The target was a sigma-70 family RNA polymerase sigma factor from Selenomonas, or possibly one domain of it: MSPYNQLDKAAEDALIARAARHDAAASHQLYHYYHALLAKEAHQRYLAAAGLRDEAEGIAGLAFAEAIAAYDATRGVHFAAFLQHRVKMALYTAFCRLRRYLRRTSHPDQDCTADGSLWDLLPDSAPIPEAQLCRRQQLRQAIHCLTAKEKAVLCLIYLYGLPQTTIAARLHVTRQAISKLHRQSLQKMRQLL

The starting design was a 94-residue minibinder: SERLDELWKIIWEFLEIVDDDELTFAEAIERFLDASDRFLELLEDPEHRRRMEFYVDRAKEVAALPDSPETLRRFKEKVEQVAFAAIEIVMAME

A model of the two together, with the target as the first chain:
Amino acid sequence: MSPYNQLDKAAEDALIARAARHDAAASHQLYHYYHALLAKEAHQRYLAAAGLRDEAEGIAGLAFAEAIAAYDATRGVHFAAFLQHRVKMALYTAFCRLRRYLRRTSHPDQDCTADGSLWDLLPDSAPIPEAQLCRRQQLRQAIHCLTAKEKAVLCLIYLYGLPQTTIAARLHVTRQAISKLHRQSLQKMRQLL
Amino acid sequence: SERLDELWKIIWEFLEIVDDDELTFAEAIERFLDASDRFLELLEDPEHRRRMEFYVDRAKEVAALPDSPETLRRFKEKVEQVAFAAIEIVMAME
Repeated sequence: MSPYNQLDKAAEDALIARAARHDAAASHQLYHYYHALLAKEAHQRYLAAAGLRDEAEGIAGLAFAEAIAAYDATRGVHFAAFLQHRVKMALYTAFCRLRRYLRRTSHPDQDCTADGSLWDLLPDSAPIPEAQLCRRQQLRQAIHCLTAKEKAVLCLIYLYGLPQTTIAARLHVTRQAISKLHRQSLQKMRQLL
Repeated sequence: SERLDELWKIIWEFLEIVDDDELTFAEAIERFLDASDRFLELLEDPEHRRRMEFYVDRAKEVAALPDSPETLRRFKEKVEQVAFAAIEIVMAME
């Protein structure tokens, strides 16, 4: 049974298939089941802090509609998990785009002053086909396997465009240490792609 | 500048807290609180200070939870977010 309704997987998959064919009753019933999940994701603290609370519910609703259209029951993933991932990704993408926009408009003299996140390396993702969703999950998993130092080195090189010698000087570490971290990070990324 | 050099040193200290697998939860908290206090004292721009305090507070919320391997992992995730916010702030100052 799904944690959000009393349907077994086959019954829920049939309901989703009806909603994907634009059955309004099926769509309303699925929304009734999942609106609490959508609200929970849209009300996360990082979104409110960024001033996205009003937009977040709309973004989650769009991701819900797109998840119904994109869901492939034959892949063995339950709809609740698939939906939650798509909603989280859509909201996070909006957060990253807004932070980049506000930084540029509020501080036009600042160059490449992103939020220090490697998440800007991810492709834009709304709507996301299943293949692109898997690719973004793989990239997220690869970044998650990196140490914090490795992530910082990648961020400074690729988001901020700093030479390795500059990074070493600023962090008060040897150039060889930075080169090692860079090489190790690329090796880990290559193994997961 | 001497101030910017110290801010970069503190960023490295945050990263070391995250990556040091030998730290206990209590040791990680102590090193984090010391580093974050020093970082905040060096910020003059109120907007940068408020932004940094937001991320520091998220880590402090986890630091208040019961000691467990899961709580330590969550704390290190918040410290990492602090480190990257610190990088963003310092890059904006340069």

The site was largely helical. Binder helix 1 lay against target residues 147–152 and 170–173, while helix 4 ran from target Ala148 and Lys151 towards Tyr160 and Leu162. All structures and effects on binding described here were computed, and none was measured. Each variant was built on, and compared with, the best design so far, termed the reference; its mutations were carried forward only if it became the new reference.

## Variant 1

In p.Arg58Lys+p.Glu77Lys, the mutations fell in binder helices 3 and 4, at residues with no consistent hold on the target. The prediction: no change in binding. The binder shifted and Lys77 grazed target Thr105, but both positions remained peripheral, which probably explained the tolerance of even a charge reversal.

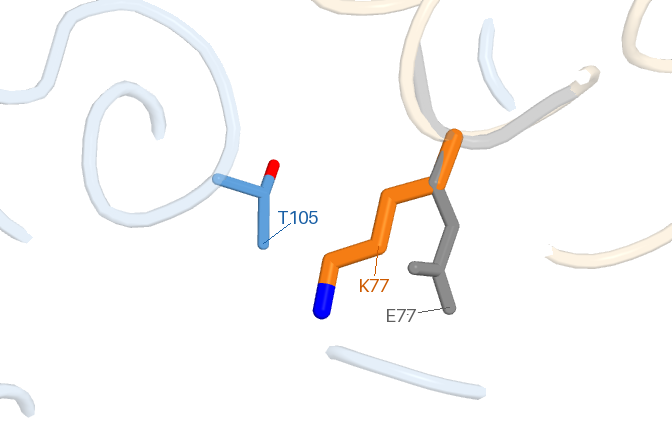
Mutation p.Glu77Lys near target Thr105, with the old side chain in gray, the new in orange and target residues in blue. Dashes in these pictures mark polar contacts in a single prediction; only those that persist from model to model count as bonds in the text.

## Variant 2

The mutation p.Glu94Gln neutralized the binder's last side chain, which had formed a salt bridge with target Arg170. This was judged a gain for predicted binding, and the variant became the reference. Gln94 hydrogen-bonded to the same arginine as the binder repositioned. A neutral partner apparently sufficed, although the contacts did not explain why it was preferred.

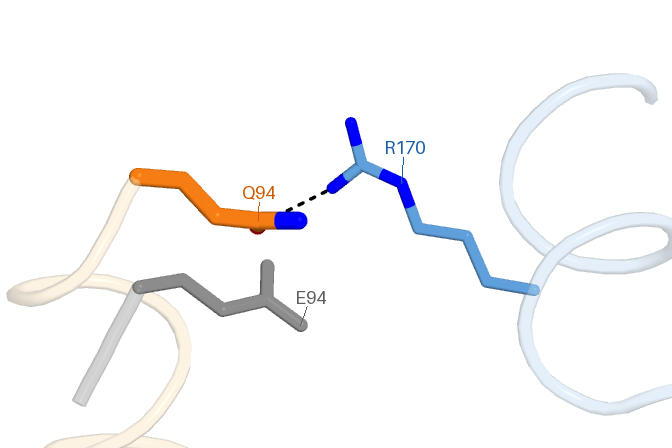
Mutation p.Glu94Gln with target Arg170.

## Variant 3

The pair p.Glu80Asn+p.Gln94Glu replaced the helix 4 glutamate that lay against target Ala148 and paired with Lys151, and the glutamine bonded to Arg170. Put simply, the binder was predicted to hold far less tightly. Glu94 regained its salt bridge, but the shorter, uncharged Asn80 only brushed Ala148. Losing the Lys151 pairing plausibly added to the cost of undoing the earlier gain.

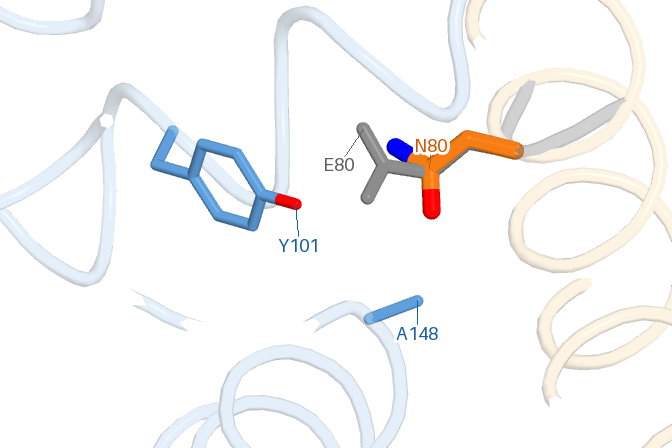
Mutation p.Glu80Asn with target Tyr101 and Ala148.

## Variant 4

Both mutations in p.Glu88Pro+p.Met91Pro lay in helix 4, where Glu88 had skimmed target Tyr160 and Met91 had rested against Tyr160 and Leu162. The computed verdict was a severely impaired binder. Pro88 met Tyr160, but Pro91 lost hold of the target and the binder moved. Proline lacks a backbone amide hydrogen, so the pair probably destabilized the helix besides removing a hydrophobic contact.

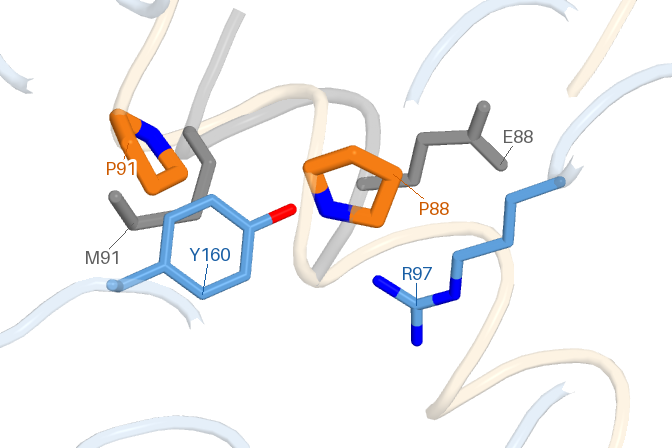
Mutations p.Glu88Pro and p.Met91Pro with target Arg97 and Tyr160.

## Variant 5

In p.Lys9Arg+p.Gln81Asn, the helix 1 lysine had leaned on target His172, whereas the helix 4 glutamine had no regular partner. Predicted outcome: essentially unchanged binding. Arg9 added a hydrogen bond to His172 in a shifted arrangement, and Asn81 stayed unengaged. Both mutations conserved side-chain chemistry, and the extra bond seemed to count for little.

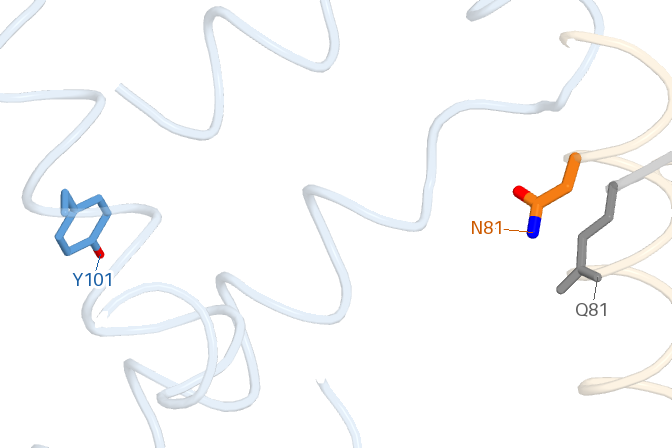
Mutation p.Gln81Asn with target Tyr101.

## Variant 6

The variant p.Phe54Arg+p.Glu88His altered a helix 3 residue without a settled target contact and the glutamate at the edge of target Tyr160. For predicted binding, this proved neutral. The binder moved, and His88 both pressed against Tyr160 and hydrogen-bonded to it, while Arg54 found no partner. The histidine contact may have been insufficient, or offset by the loss of phenylalanine.

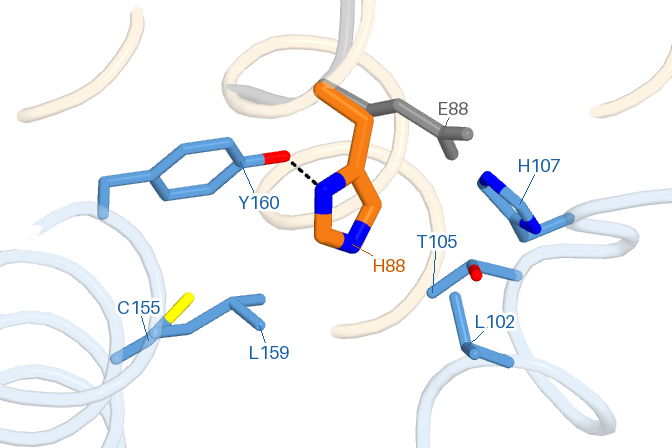
Mutation p.Glu88His with target residues including Cys155, Leu159 and Tyr160.

## Variant 7

Here p.Lys9Arg was made alone, at the helix 1 residue adjoining target His172. In short, the binder was expected to hold about as tightly as before. Despite some repositioning, Arg9 lay against His172 without a hydrogen bond, suggesting that either long, basic side chain could supply this contact.

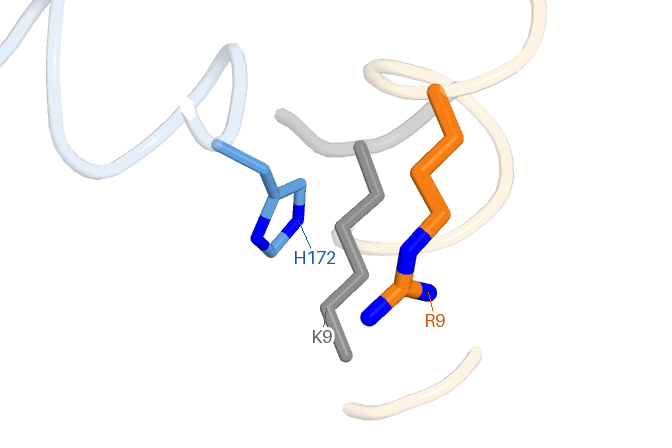
Mutation p.Lys9Arg with target His172.

## Variant 8

The mutations p.Ala83Leu+p.Ala92Phe enlarged two helix 4 alanines, neither of which had reliably reached the target. The modelled verdict was an equivalent binder. Leu83 just reached target Ala148 and Phe92 engaged nothing, while the displaced binder lost the contacts of Glu16 with target Lys149 and Glu80 with Ala148. The added bulk apparently buried little new target surface.

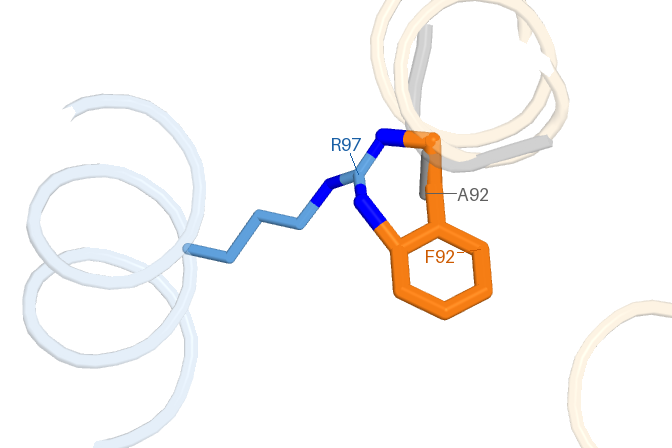
Mutation p.Ala92Phe with target Arg97.

## Variant 9

In p.Trp8Gly+p.Glu88His, the helix 1 tryptophan had covered target Leu156, Arg170 and Leu171, and Glu88 had only skirted Tyr160. The prediction: a better binder, which became the reference. Gly8 retained little contact, while His88 lay against Tyr160 and hydrogen-bonded to it. As the binder resettled, its Ile11 reached target Leu171, Trp12 reached Leu181, and Asp5 made a backbone hydrogen bond with His172. Removing the bulky ring may have let helix 1 seat differently, but neither mutation was tested alone.

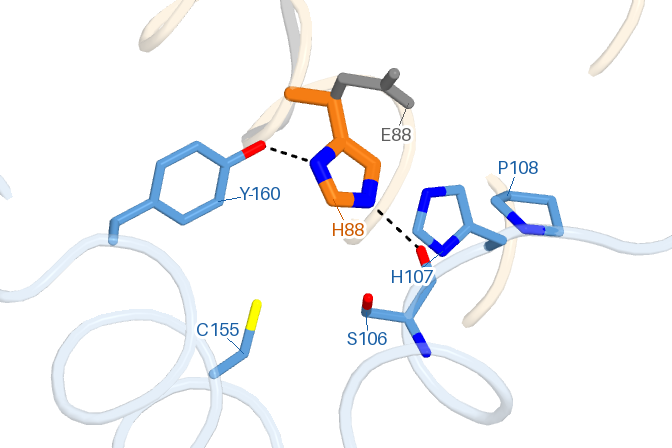
Mutation p.Glu88His with target residues including Pro108, Cys155 and Tyr160.

## Variant 10

The pair p.Glu80Arg+p.Phe84Ile changed neighbours on one face of helix 4. Glu80 had touched target Ala148 and paired with Lys151, and Phe84 had covered Lys151, Ala152 and Cys155. This amounted to a large loss for predicted binding. No reliable bound arrangement emerged, leaving the new contacts unknown. Arginine could have repelled Lys151, and branched isoleucine could have filled the space of a flat ring poorly.

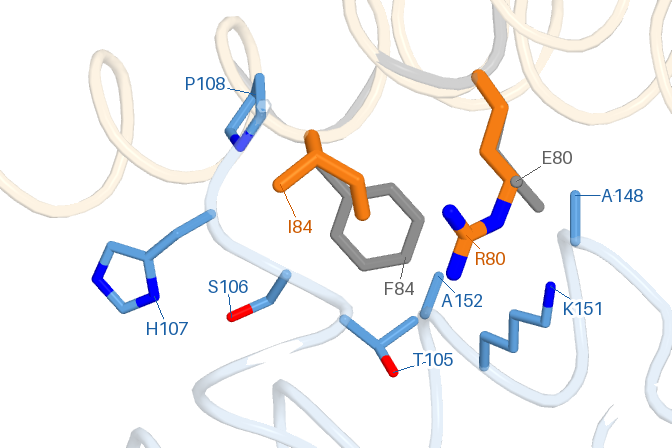
Mutations p.Glu80Arg and p.Phe84Ile, laid onto the reference, with target residues including Ala148, Lys151 and Ala152.

## Variant 11

The combination p.Lys9Arg+p.Gln81Asn was now applied to the reference carrying Gly8 and His88, where Lys9 adjoined target His172 and Gln81 lacked a stable partner. Put simply, the binder was predicted to hold more tightly, and it became the reference. Arg9 kept the His172 contact and Asn81 met target Thr113. Binder Arg51 also engaged target Thr105, hydrogen-bonding to its backbone, and Asp19 gained contact with Lys149. Since the same pair had been neutral earlier, its value probably depended on how the binder was already seated.

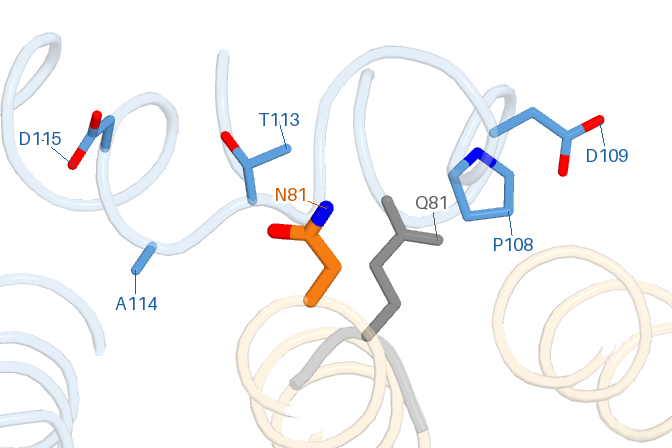
Mutation p.Gln81Asn with target residues including Asp109, Thr113 and Ala114.

## Variant 12

In p.Tyr55Phe+p.Glu80Met, the helix 3 tyrosine had lain against target Pro108, Asp109 and Cys112, hydrogen-bonding to the backbone of the first two. Glu80 had touched Ala114 and Ala148 and paired with Lys151. The computed verdict was a greatly impaired binder. Phe55 disengaged, Met80 met Ala148 and Lys151 without a salt bridge, and helix 1 lost contacts as the binder moved. Both mutations kept bulk but removed polar groups, suggesting that the hydroxyl, the charge or both mattered.

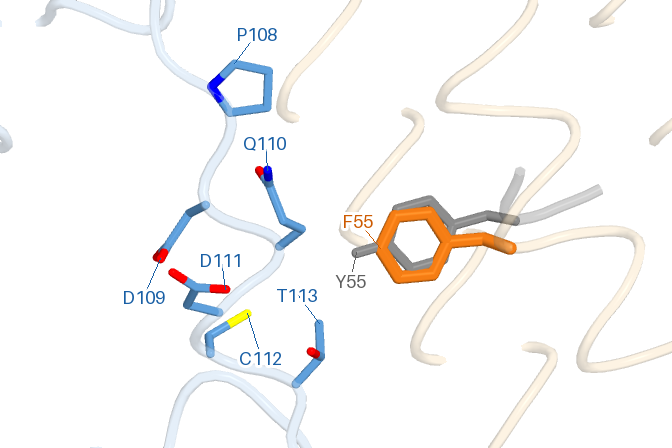
Mutation p.Tyr55Phe with target residues 108–113.

## Variant 13

The variant p.Gly8Leu+p.Tyr55Leu replaced the glycine lightly touching target residues 170–172 and the tyrosine bonded to the Pro108 and Asp109 backbone. Predicted outcome: a worse binder. Leu8 met target Arg170, and Leu55 merely grazed Cys112. Binder Asp5 traded His172 for a salt bridge with Arg170, Arg9 hydrogen-bonded to His172, and Ile11 left Leu171. Renewed bulk at position 8 may have disturbed helix 1, while leucine could not reproduce the tyrosine's hydrogen bonds.

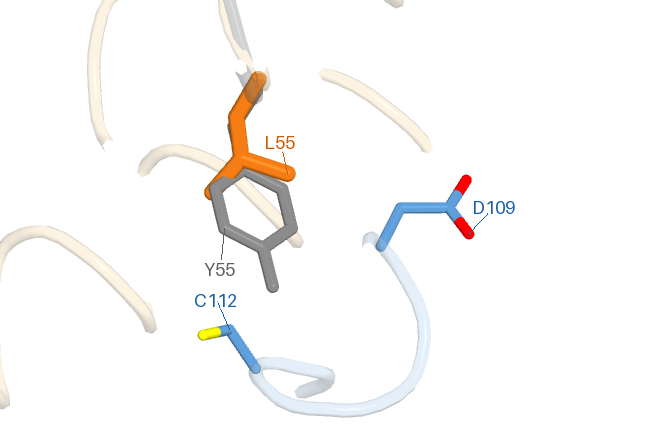
Mutation p.Tyr55Leu with target Asp109 and Cys112.

## Variant 14

The mutations p.Tyr55Ser+p.Met91Tyr exchanged the same tyrosine and the methionine nestled among target Leu156, Tyr160 and Leu162. The result was judged a loss for predicted binding. Ser55 made no lasting contact, and Tyr91 lay against Leu156 and Arg170. In the altered arrangement, binder Ile87 and Ala92 reached Tyr160, but Arg51 released Thr105 and Pro108. Serine was probably too short to deliver its hydroxyl, although the cost of Tyr91 could not be separated.

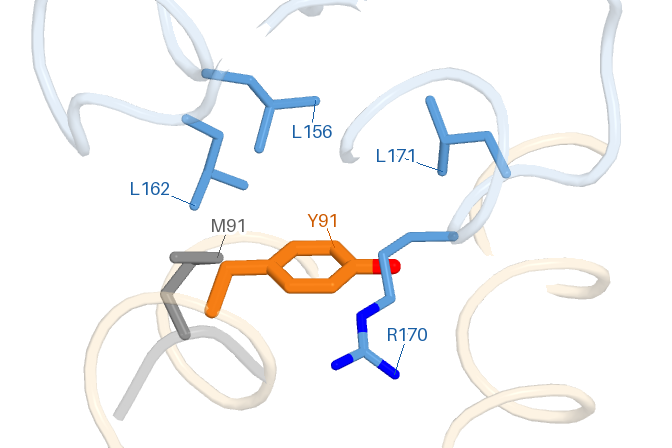
Mutation p.Met91Tyr with target Leu156, Leu162, Arg170 and Leu171.

## Variant 15

The single mutation p.Leu15Glu placed an acid in helix 1 where leucine had fitted against target Ala148, Lys149 and Ala152. In short, the binder was expected to hold far less tightly. No dependable bound structure was obtained. Despite the nearby lysine, the two alanines offered a largely nonpolar surface, against which burying a carboxylate was probably costly.

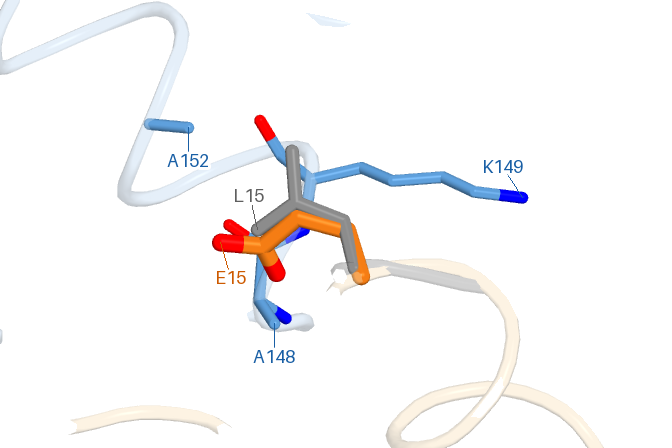
Mutation p.Leu15Glu, laid onto the reference, with target Ala148, Lys149 and Ala152.

## Variant 16

In p.Arg51Lys+p.Phe84Met, the helix 3 arginine had touched target Thr105 and Pro108 and bonded to the Thr105 backbone. Phe84 had sat among Thr113, Ala114, Ser117, Lys151, Ala152 and Cys155. The modelled verdict was a severely impaired binder. Lys51 disengaged and Met84 only brushed Ala152, while binder Phe54, Tyr55 and Glu80 lost contacts as it shifted. Preserving charge and hydrophobicity seemed insufficient without the shape of the guanidinium group, the ring or both.

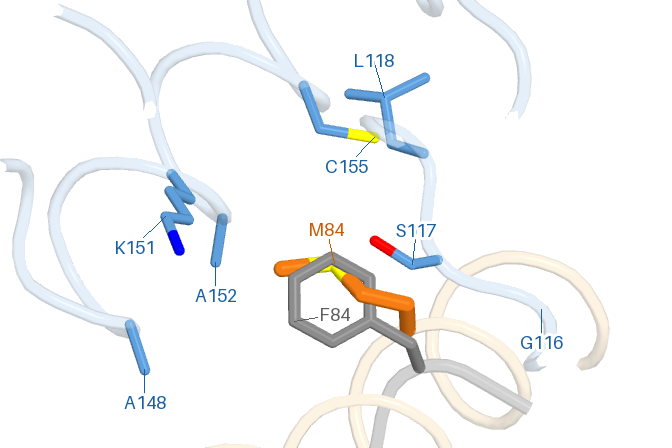
Mutation p.Phe84Met with target residues including Ser117, Lys151, Ala152 and Cys155.

## Variant 17

The pair p.Arg9His+p.Ala85Arg changed the arginine beside target His172 and a helix 4 alanine lying against Cys112. The prediction: a much worse binder. His9 scarcely reached His172, and Arg85 held no target residue. The binder moved, its Leu15 and Asp19 losing contact with Lys149 and its Arg51 losing the Thr105 bond. Arginine may have been too large for the space beside Cys112, and histidine too short at position 9.

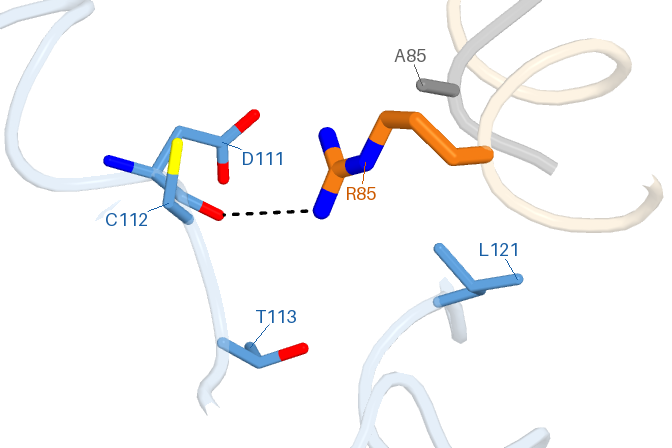
Mutation p.Ala85Arg with target Asp111, Cys112, Thr113 and Leu121.

## Variant 18

Both mutations in p.Asn81Gln+p.His88Pro lay in helix 4. Asn81 had met target Thr113, while His88 had touched Arg104, Cys112 and Tyr160 and hydrogen-bonded to Ser117 and Tyr160. This was judged a large loss for predicted binding. Gln81 disengaged and Pro88 only skimmed Tyr160; as the binder shifted, its Ile87 reached Tyr160 but Arg51 left Thr105 and Pro108. Proline removed the histidine's hydrogen bonds and may have bent the helix, with the reversion at position 81 possibly contributing.

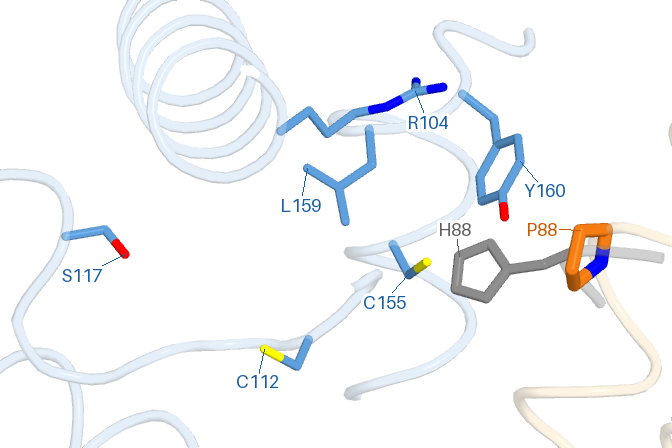
Mutation p.His88Pro with target residues including Arg104, Cys112, Ser117 and Tyr160.

## The final design and the target's preferences

The best design overall was variant 11, which carried p.Trp8Gly+p.Lys9Arg+p.Gln81Asn+p.Glu88His+p.Glu94Gln. It had a confidently modelled interface and was predicted to bind far better than the starting design.

Its sequence was: SERLDELGRIIWEFLEIVDDDELTFAEAIERFLDASDRFLELLEDPEHRRRMEFYVDRAKEVAALPDSPETLRRFKEKVENVAFAAIHIVMAMQ

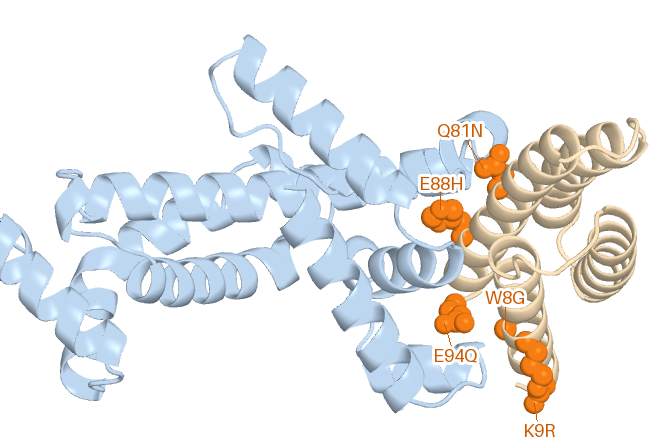
The final complex, with the target in pale blue, the binder in pale orange and side chains differing from the start as orange spheres.

In helix 1, the predictions favored nonpolar Leu15 against target Ala148 and Ala152, a long basic residue at position 9 beside His172, and glycine at position 8. Binder Trp12, against Leu171 and Val173, and Asp19, bonded to the Ala148 and Lys149 backbone, also carried the interface but were never varied. In helix 3, the favored design used Arg51 and Tyr55 to reach the target backbone at residues 105, 108 and 109.

In helix 4, the predictions favored acidic Glu80 opposite target Lys151, Asn81 at Thr113, aromatic Phe84 over Ala152 and Cys155, and small Ala85 against Cys112. They also favored hydrogen-bonding His88 at Ser117 and Tyr160 and hydrophobic Met91 beside Leu162, followed by neutral Gln94 at Arg170. Most of these preferences were inferred from paired mutations, with only positions 15 and 94 showing an effect in isolation. The changes to avoid, on these predictions, were an acid at position 15, proline in helix 4, bulk at position 85, and loss of the Glu80 charge, the Phe84 ring or the Tyr55 hydrogen bonds.